# Nanobody swaps against CutA

The binder, a nanobody, covered a mixed surface on the divalent-cation tolerance protein CutA from a Saprospiraceae bacterium. The site ran from a pair of helices, across loops bearing prolines and charged residues, to strands lined with aromatic side chains and glutamates. Nothing was tested at the bench, so all structures and binding effects here are computed predictions.

Target sequence: MIESRKILILYCPVPDEEIALQLGSKLVHLRLAACTQYWPVTSQFFWEGQAQKEGEYILWVKTFVELGMRAQNFLTENHPYRTACILTLHASVNEAYYSWMKTELGE

Starting nanobody: QVQLQESGGGLVQPGGSLRLSCAASGSIARFKLLGWYRQPPGKQREWVATILGSGLTFYADSVKGRFAISRDNAKNTVYLQMNDLKPEDTAVYYCNALDQLIRSWGQGTQVTVSS

This is the structural model for those sequences.
Amino acid sequence: MIESRKILILYCPVPDEEIALQLGSKLVHLRLAACTQYWPVTSQFFWEGQAQKEGEYILWVKTFVELGMRAQNFLTENHPYRTACILTLHASVNEAYYSWMKTELGE
Amino acid sequence: QVQLQESGGGLVQPGGSLRLSCAASGSIARFKLLGWYRQPPGKQREWVATILGSGLTFYADSVKGRFAISRDNAKNTVYLQMNDLKPEDTAVYYCNALDQLIRSWGQGTQVTVSS
Repeated sequence: MIESRKILILYCPVPDEEIALQLGSKLVHLRLAACTQYWPVTSQFFWEGQAQKEGEYILWVKTFVELGMRAQNFLTENHPYRTACILTLHASVNEAYYSWMKTELGE
Repeated sequence: QVQLQESGGGLVQPGGSLRLSCAASGSIARFKLLGWYRQPPGKQREWVATILGSGLTFYADSVKGRFAISRDNAKNTVYLQMNDLKPEDTAVYYCNALDQLIRSWGQGTQVTVSS
């Protein structure tokens, strides 16, 4: 089956690697995410009427739908931006990886 | 951009303590990220400590257990308490504030740890 197990992914830009590392690590240790990953990006946007080009990091959070609200609340409460972006993406994952996630998040 | 000014640096012996202050020209209550960086002699600026709007704090491995960052919103001031200082802590220390994606930096204060 193409759709074997459903999970939740949070996509969350953060200002630097230290924040991505620390928030990602805390999510895993609080058992709100099975795995977190991060990578650098360049963002383009307007700020106070001026075009900006800034480096950021994307924090990628793999968790279950049931933990999604708690994971989102953690990121919102600890996010260093005045207006944070936390995209919620619904996905399915292969059975073996889904089973591993259940083991790690309190099956 | 907020203007930041560090103070409290100086000469101290190994094992000693210093408290750095960073005074802001305006309210710091809205900043959800305040931090300290340092630039050792002949080296690049490196991250030291961060305090988030939530009060959560993070530290570089080299200073964990010895340094403590704090903020006083009423005084518009960020602090770095530095204990058990070592010669490798010698650097110019800079405070930093993040407003969305735009960073403001102080001018720096010198800390020298030598016998």

Residues are numbered sequentially along each chain, without an antibody numbering scheme. At the start, the binder's CDR1 lay against target I19 and P80, CDR2 met the helices, and CDR3 stretched from the loops to the strands.

## Trial 1: L101P

With L101P in CDR3, the design ranked much higher than the start. Leucine had rested against target F45, E54, E56 and Y81, whereas proline sat against target F45 and W47. Binder Q100 lost its contact with target W47 and its hydrogen bonds to the backbone of target R82 and T83. Proline restricts the backbone and fits well against aromatic faces, which may have outweighed those losses. The swap was kept.

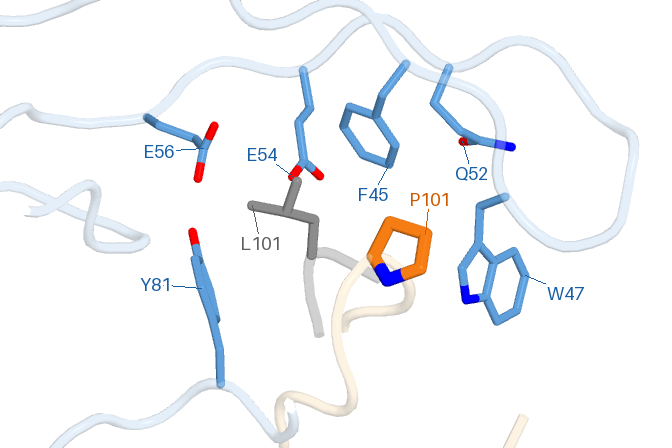
L101P beside target F45, W47 and Y81, with the old side chain gray, the new one orange and target residues blue. The close-ups each come from a single predicted structure, whose polar contacts are dashed; the text counts only contacts that most of the models share.

## Trial 2: L33F

The predicted effect of L33F in CDR1 was strongly negative. Phenylalanine retained leucine's contacts with target I19 and P80 and also reached P15. The added contact does not explain the drop, though the ring may have been too bulky for this spot.

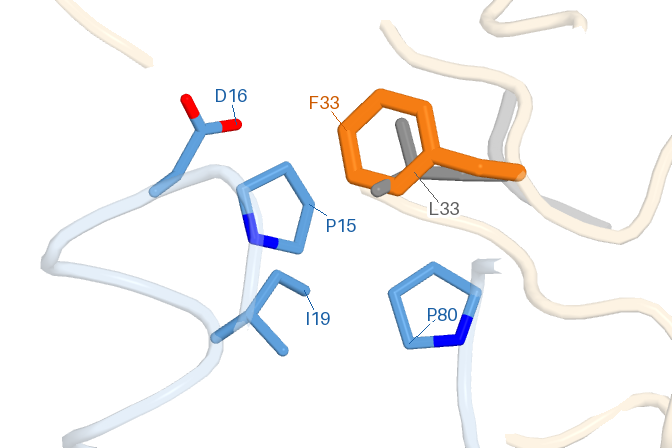
L33F with target P15, I19 and P80.

## Trial 3: R103D

R103D in CDR3 ranked far below the best design so far. Arginine had formed a salt bridge with target D16, while aspartate made no lasting contact. The charge reversal removed an attraction and probably added repulsion.

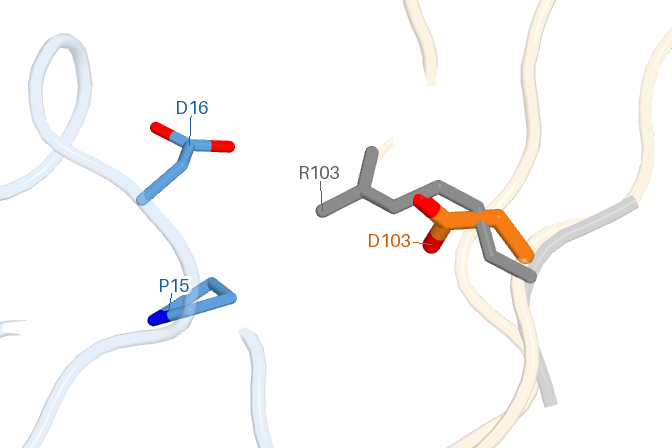
R103D near target P15 and D16.

## Trial 4: L52H

Predicted affinity was much lower with L52H in CDR2. Leucine had leaned on target N78, but the histidine variant could not be placed reliably. A polar ring may be a poor substitute for an aliphatic side chain against this helix.

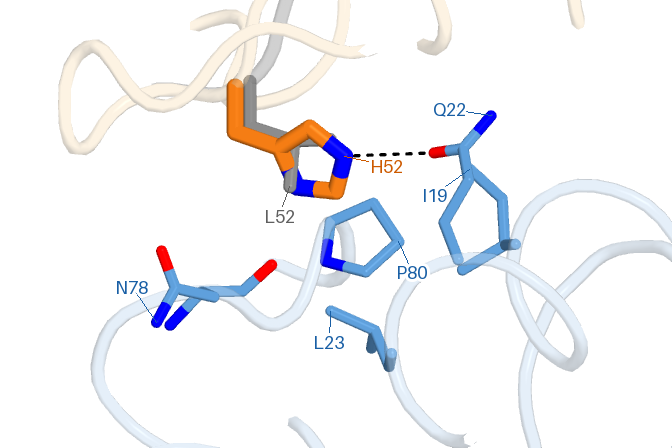
L52H among target I19, L23, N78 and P80.

## Trial 5: L98V

L98V in CDR3 had a large negative predicted effect. Leucine had nestled against target P15 and Y81, and the shorter valine only grazed these and P80. Binder Q100 regained the contacts lost in trial 1, but binder P101 came away from target W47. Leucine's reach seemed necessary to fill the space between the target's loops.

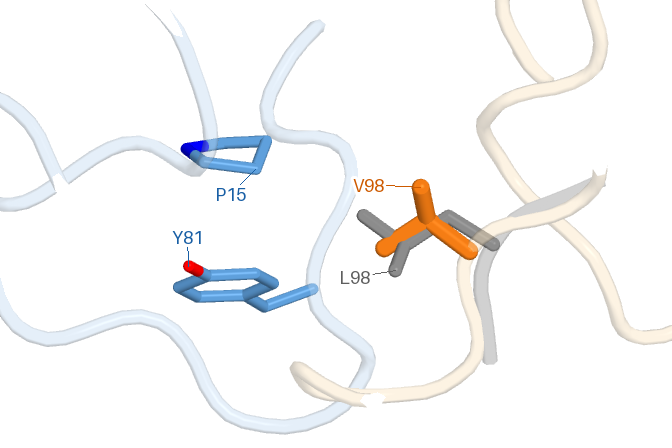
L98V with target P15 and Y81.

## Trial 6: Q100F

Q100F in CDR3 ranked higher than the best design so far. Glutamine had touched only target Y81; phenylalanine added F45, E54 and E56, and binder P101 gained contact with target E54. The ring thus covered the patch that binder L101 had once occupied, plausibly burying more aromatic surface than glutamine could. The design now carried L101P+Q100F.

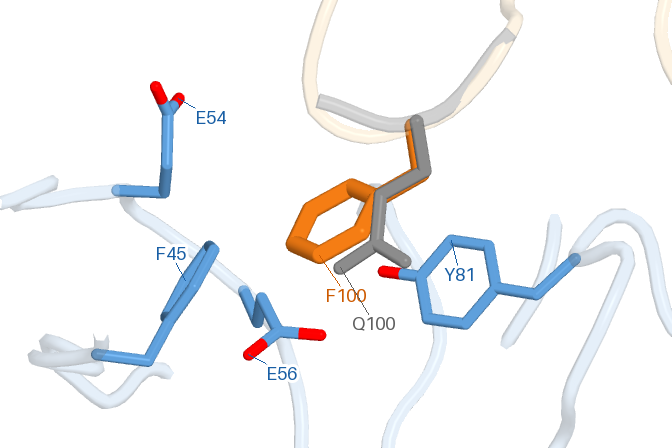
Q100F with target F45, E54, E56 and Y81.

## Trial 7: P101E

Predicted affinity fell sharply with P101E. Proline had sat against target F45, W47 and E54, and with glutamate the binding arrangement became uncertain. Likely costs were a looser backbone and a negative charge near target E54.

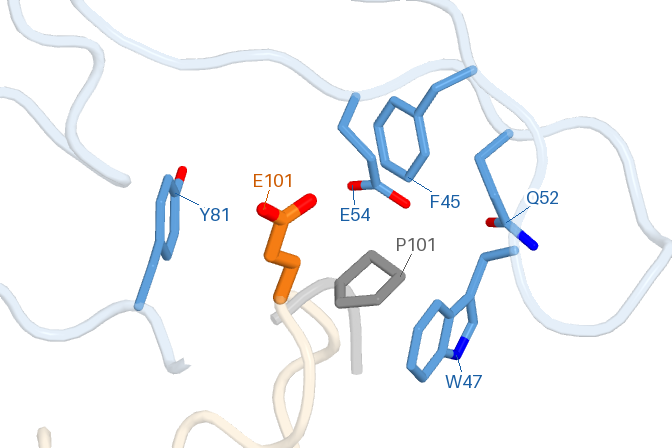
P101E near target F45, W47 and E54.

## Trial 8: P101V

P101V also ranked much lower. No dependable pose replaced proline's fit against target F45, W47 and E54. Valine is nonpolar and similar in size, suggesting that proline's ring shape or backbone restraint mattered beyond hydrophobicity.

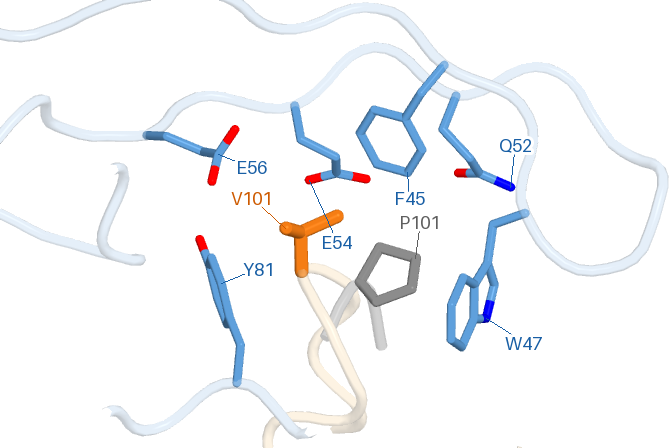
P101V near target F45, W47 and E54.

## Trial 9: K32L

K32L in CDR1 left predicted affinity about unchanged. Leucine kept lysine's contact with target P80 and added R82. Elsewhere, binder P101 gained target Q52 while binder S54 lost target E77. Either side chain can offer a hydrocarbon surface to proline, so the charge appeared dispensable. The best design so far retained lysine.

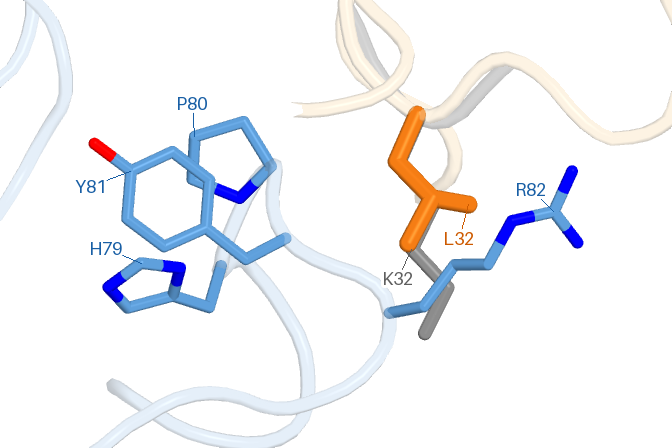
K32L beside target P80 and R82.

## Trial 10: L52E

For L52E, the predicted effect was strongly negative. Leucine had contacted target N78, whereas the glutamate variant gave no trustworthy pose. Together with histidine, this suggested that polar groups fit poorly near the target's nonpolar I19, L23 and P80.

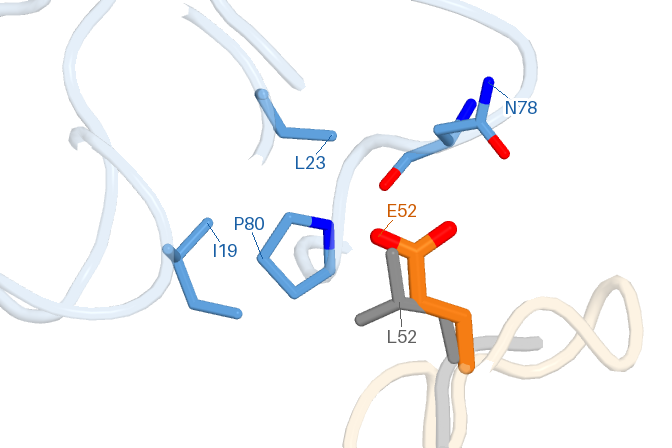
L52E laid onto the earlier design's pose, with target I19, L23, N78 and P80.

## Trial 11: R103D

R103D, now on the L101P+Q100F background, again ranked far lower. The salt bridge to target D16 disappeared, and aspartate found no stable partner. A new contact between binder P101 and target Q52 evidently did not compensate.

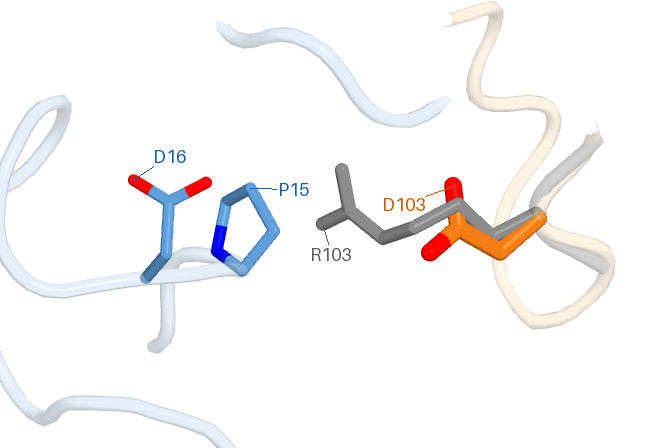
R103D with target P15 and D16.

## Trial 12: D99P

D99P in CDR3 gave much lower predicted affinity. Aspartate had formed a salt bridge with target R82, and the proline variant's placement was unreliable. Proline cannot pair with arginine and may also have distorted the loop; this swap could not separate the two effects.

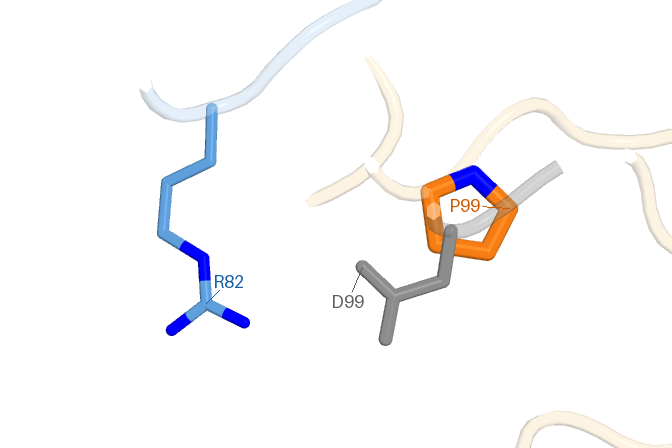
D99P beside target R82.

## Trial 13: P101R

P101R ranked well below the best design so far, by a large margin. Arginine kept target F45, traded W47 and E54 for Y81, and formed a salt bridge with E56. Meanwhile, binder F100 moved off target E54, E56 and Y81 and onto target W47. The new charge pair apparently could not repay the loss of proline and the displacement of its aromatic neighbor.

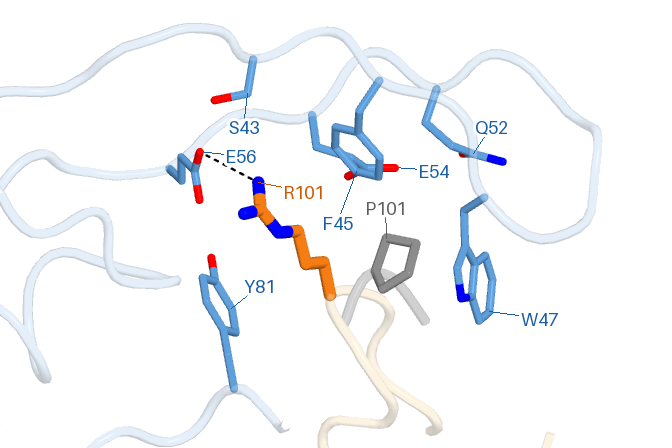
P101R with target F45, W47, E56 and Y81.

## Trial 14: F100Y

The predicted effect of F100Y was roughly neutral. Tyrosine preserved the contacts with target F45, E54, E56 and Y81 and added a hydrogen bond to E56. That bond may only have offset the cost of stripping water from the polar groups. Phenylalanine stayed.

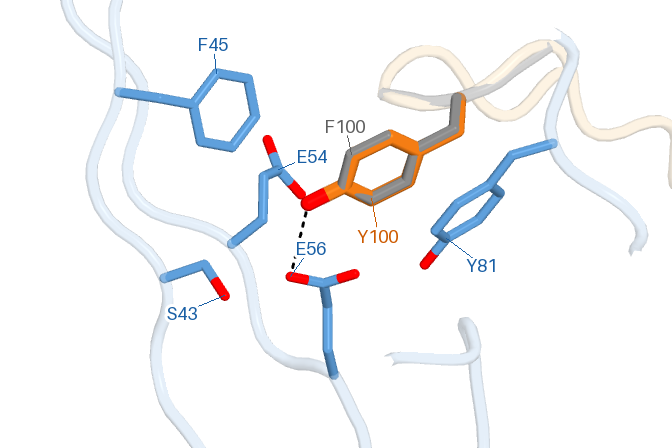
F100Y with target F45, E54, E56 and Y81.

## Trial 15: F58L

Predicted affinity was higher with F58L in CDR2. Phenylalanine had touched target Q22, L23 and K26, and leucine kept Q22 and K26. Binder framework residue Y37 gained a hydrogen bond to target E18, and binder P101 reached target Q52. The smaller side chain may have let the nanobody settle more comfortably against the helix. This swap was carried forward.

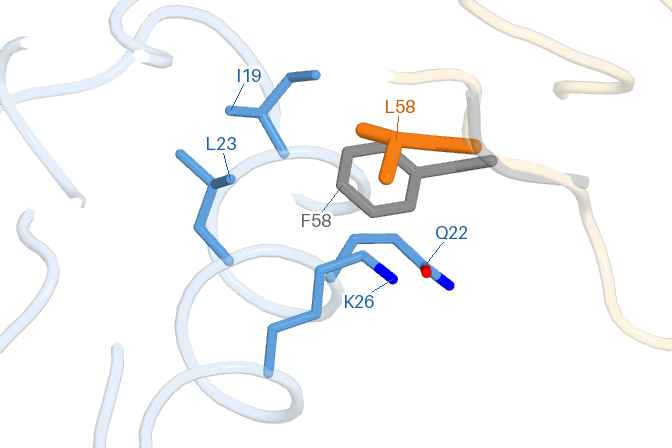
F58L beside target Q22, L23 and K26.

## Trial 16: P101V

On the background containing F58L, P101V ranked far lower once more. Proline had contacted target F45, W47, Q52 and E54, while valine again left the pose unresolved, reinforcing the inference that the ring itself mattered.

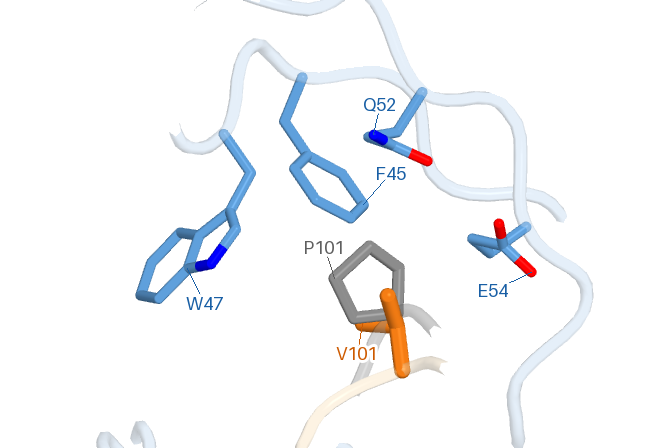
P101V with target F45, W47, Q52 and E54.

## The resulting design

The best design overall was F58L+Q100F+L101P. It ranked much higher than the start, and its interface was predicted with confidence.

Final sequence: QVQLQESGGGLVQPGGSLRLSCAASGSIARFKLLGWYRQPPGKQREWVATILGSGLTLYADSVKGRFAISRDNAKNTVYLQMNDLKPEDTAVYYCNALDFPIRSWGQGTQVTVSS

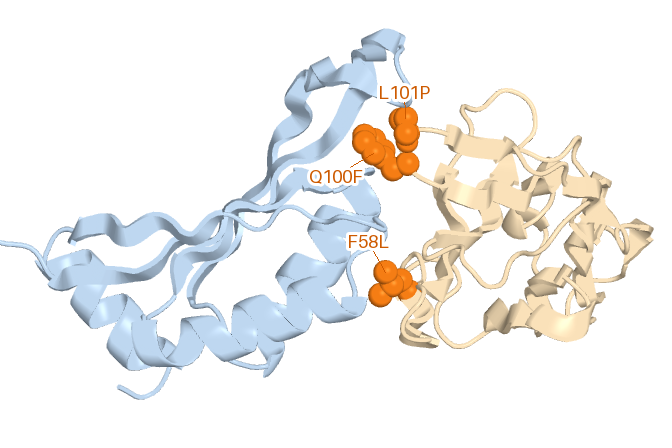
The whole final complex, with the target pale blue, the binder pale orange and the side chains changed from the start as orange spheres.

## What this target wants from a binder

On the strands, the predictions favored an aromatic ring at binder position 100, covering target F45, E54, E56 and nearby Y81, with phenylalanine and tyrosine about equal. Beside it they favored proline at 101, against target F45 and W47. Leucine, valine, glutamate and arginine all ranked much lower there.

At the loops, they favored keeping binder D99 paired with target R82 and binder R103 with target D16. Leucine was preferred at binder 33, against target I19 and P80, and at binder 98, against target P15. Binder position 32 accepted lysine or leucine.

Along the helices, they favored leucine at binder 52, against target N78, and at binder 58, against target Q22 and K26.

The changes to avoid, by these predictions, were extra bulk at binder 33, a shorter side chain at 98, polar groups at 52, proline at 99, an acid at 103 and the loss of proline at 101. An added contact, hydrogen bond or salt bridge was not enough by itself to raise predicted affinity.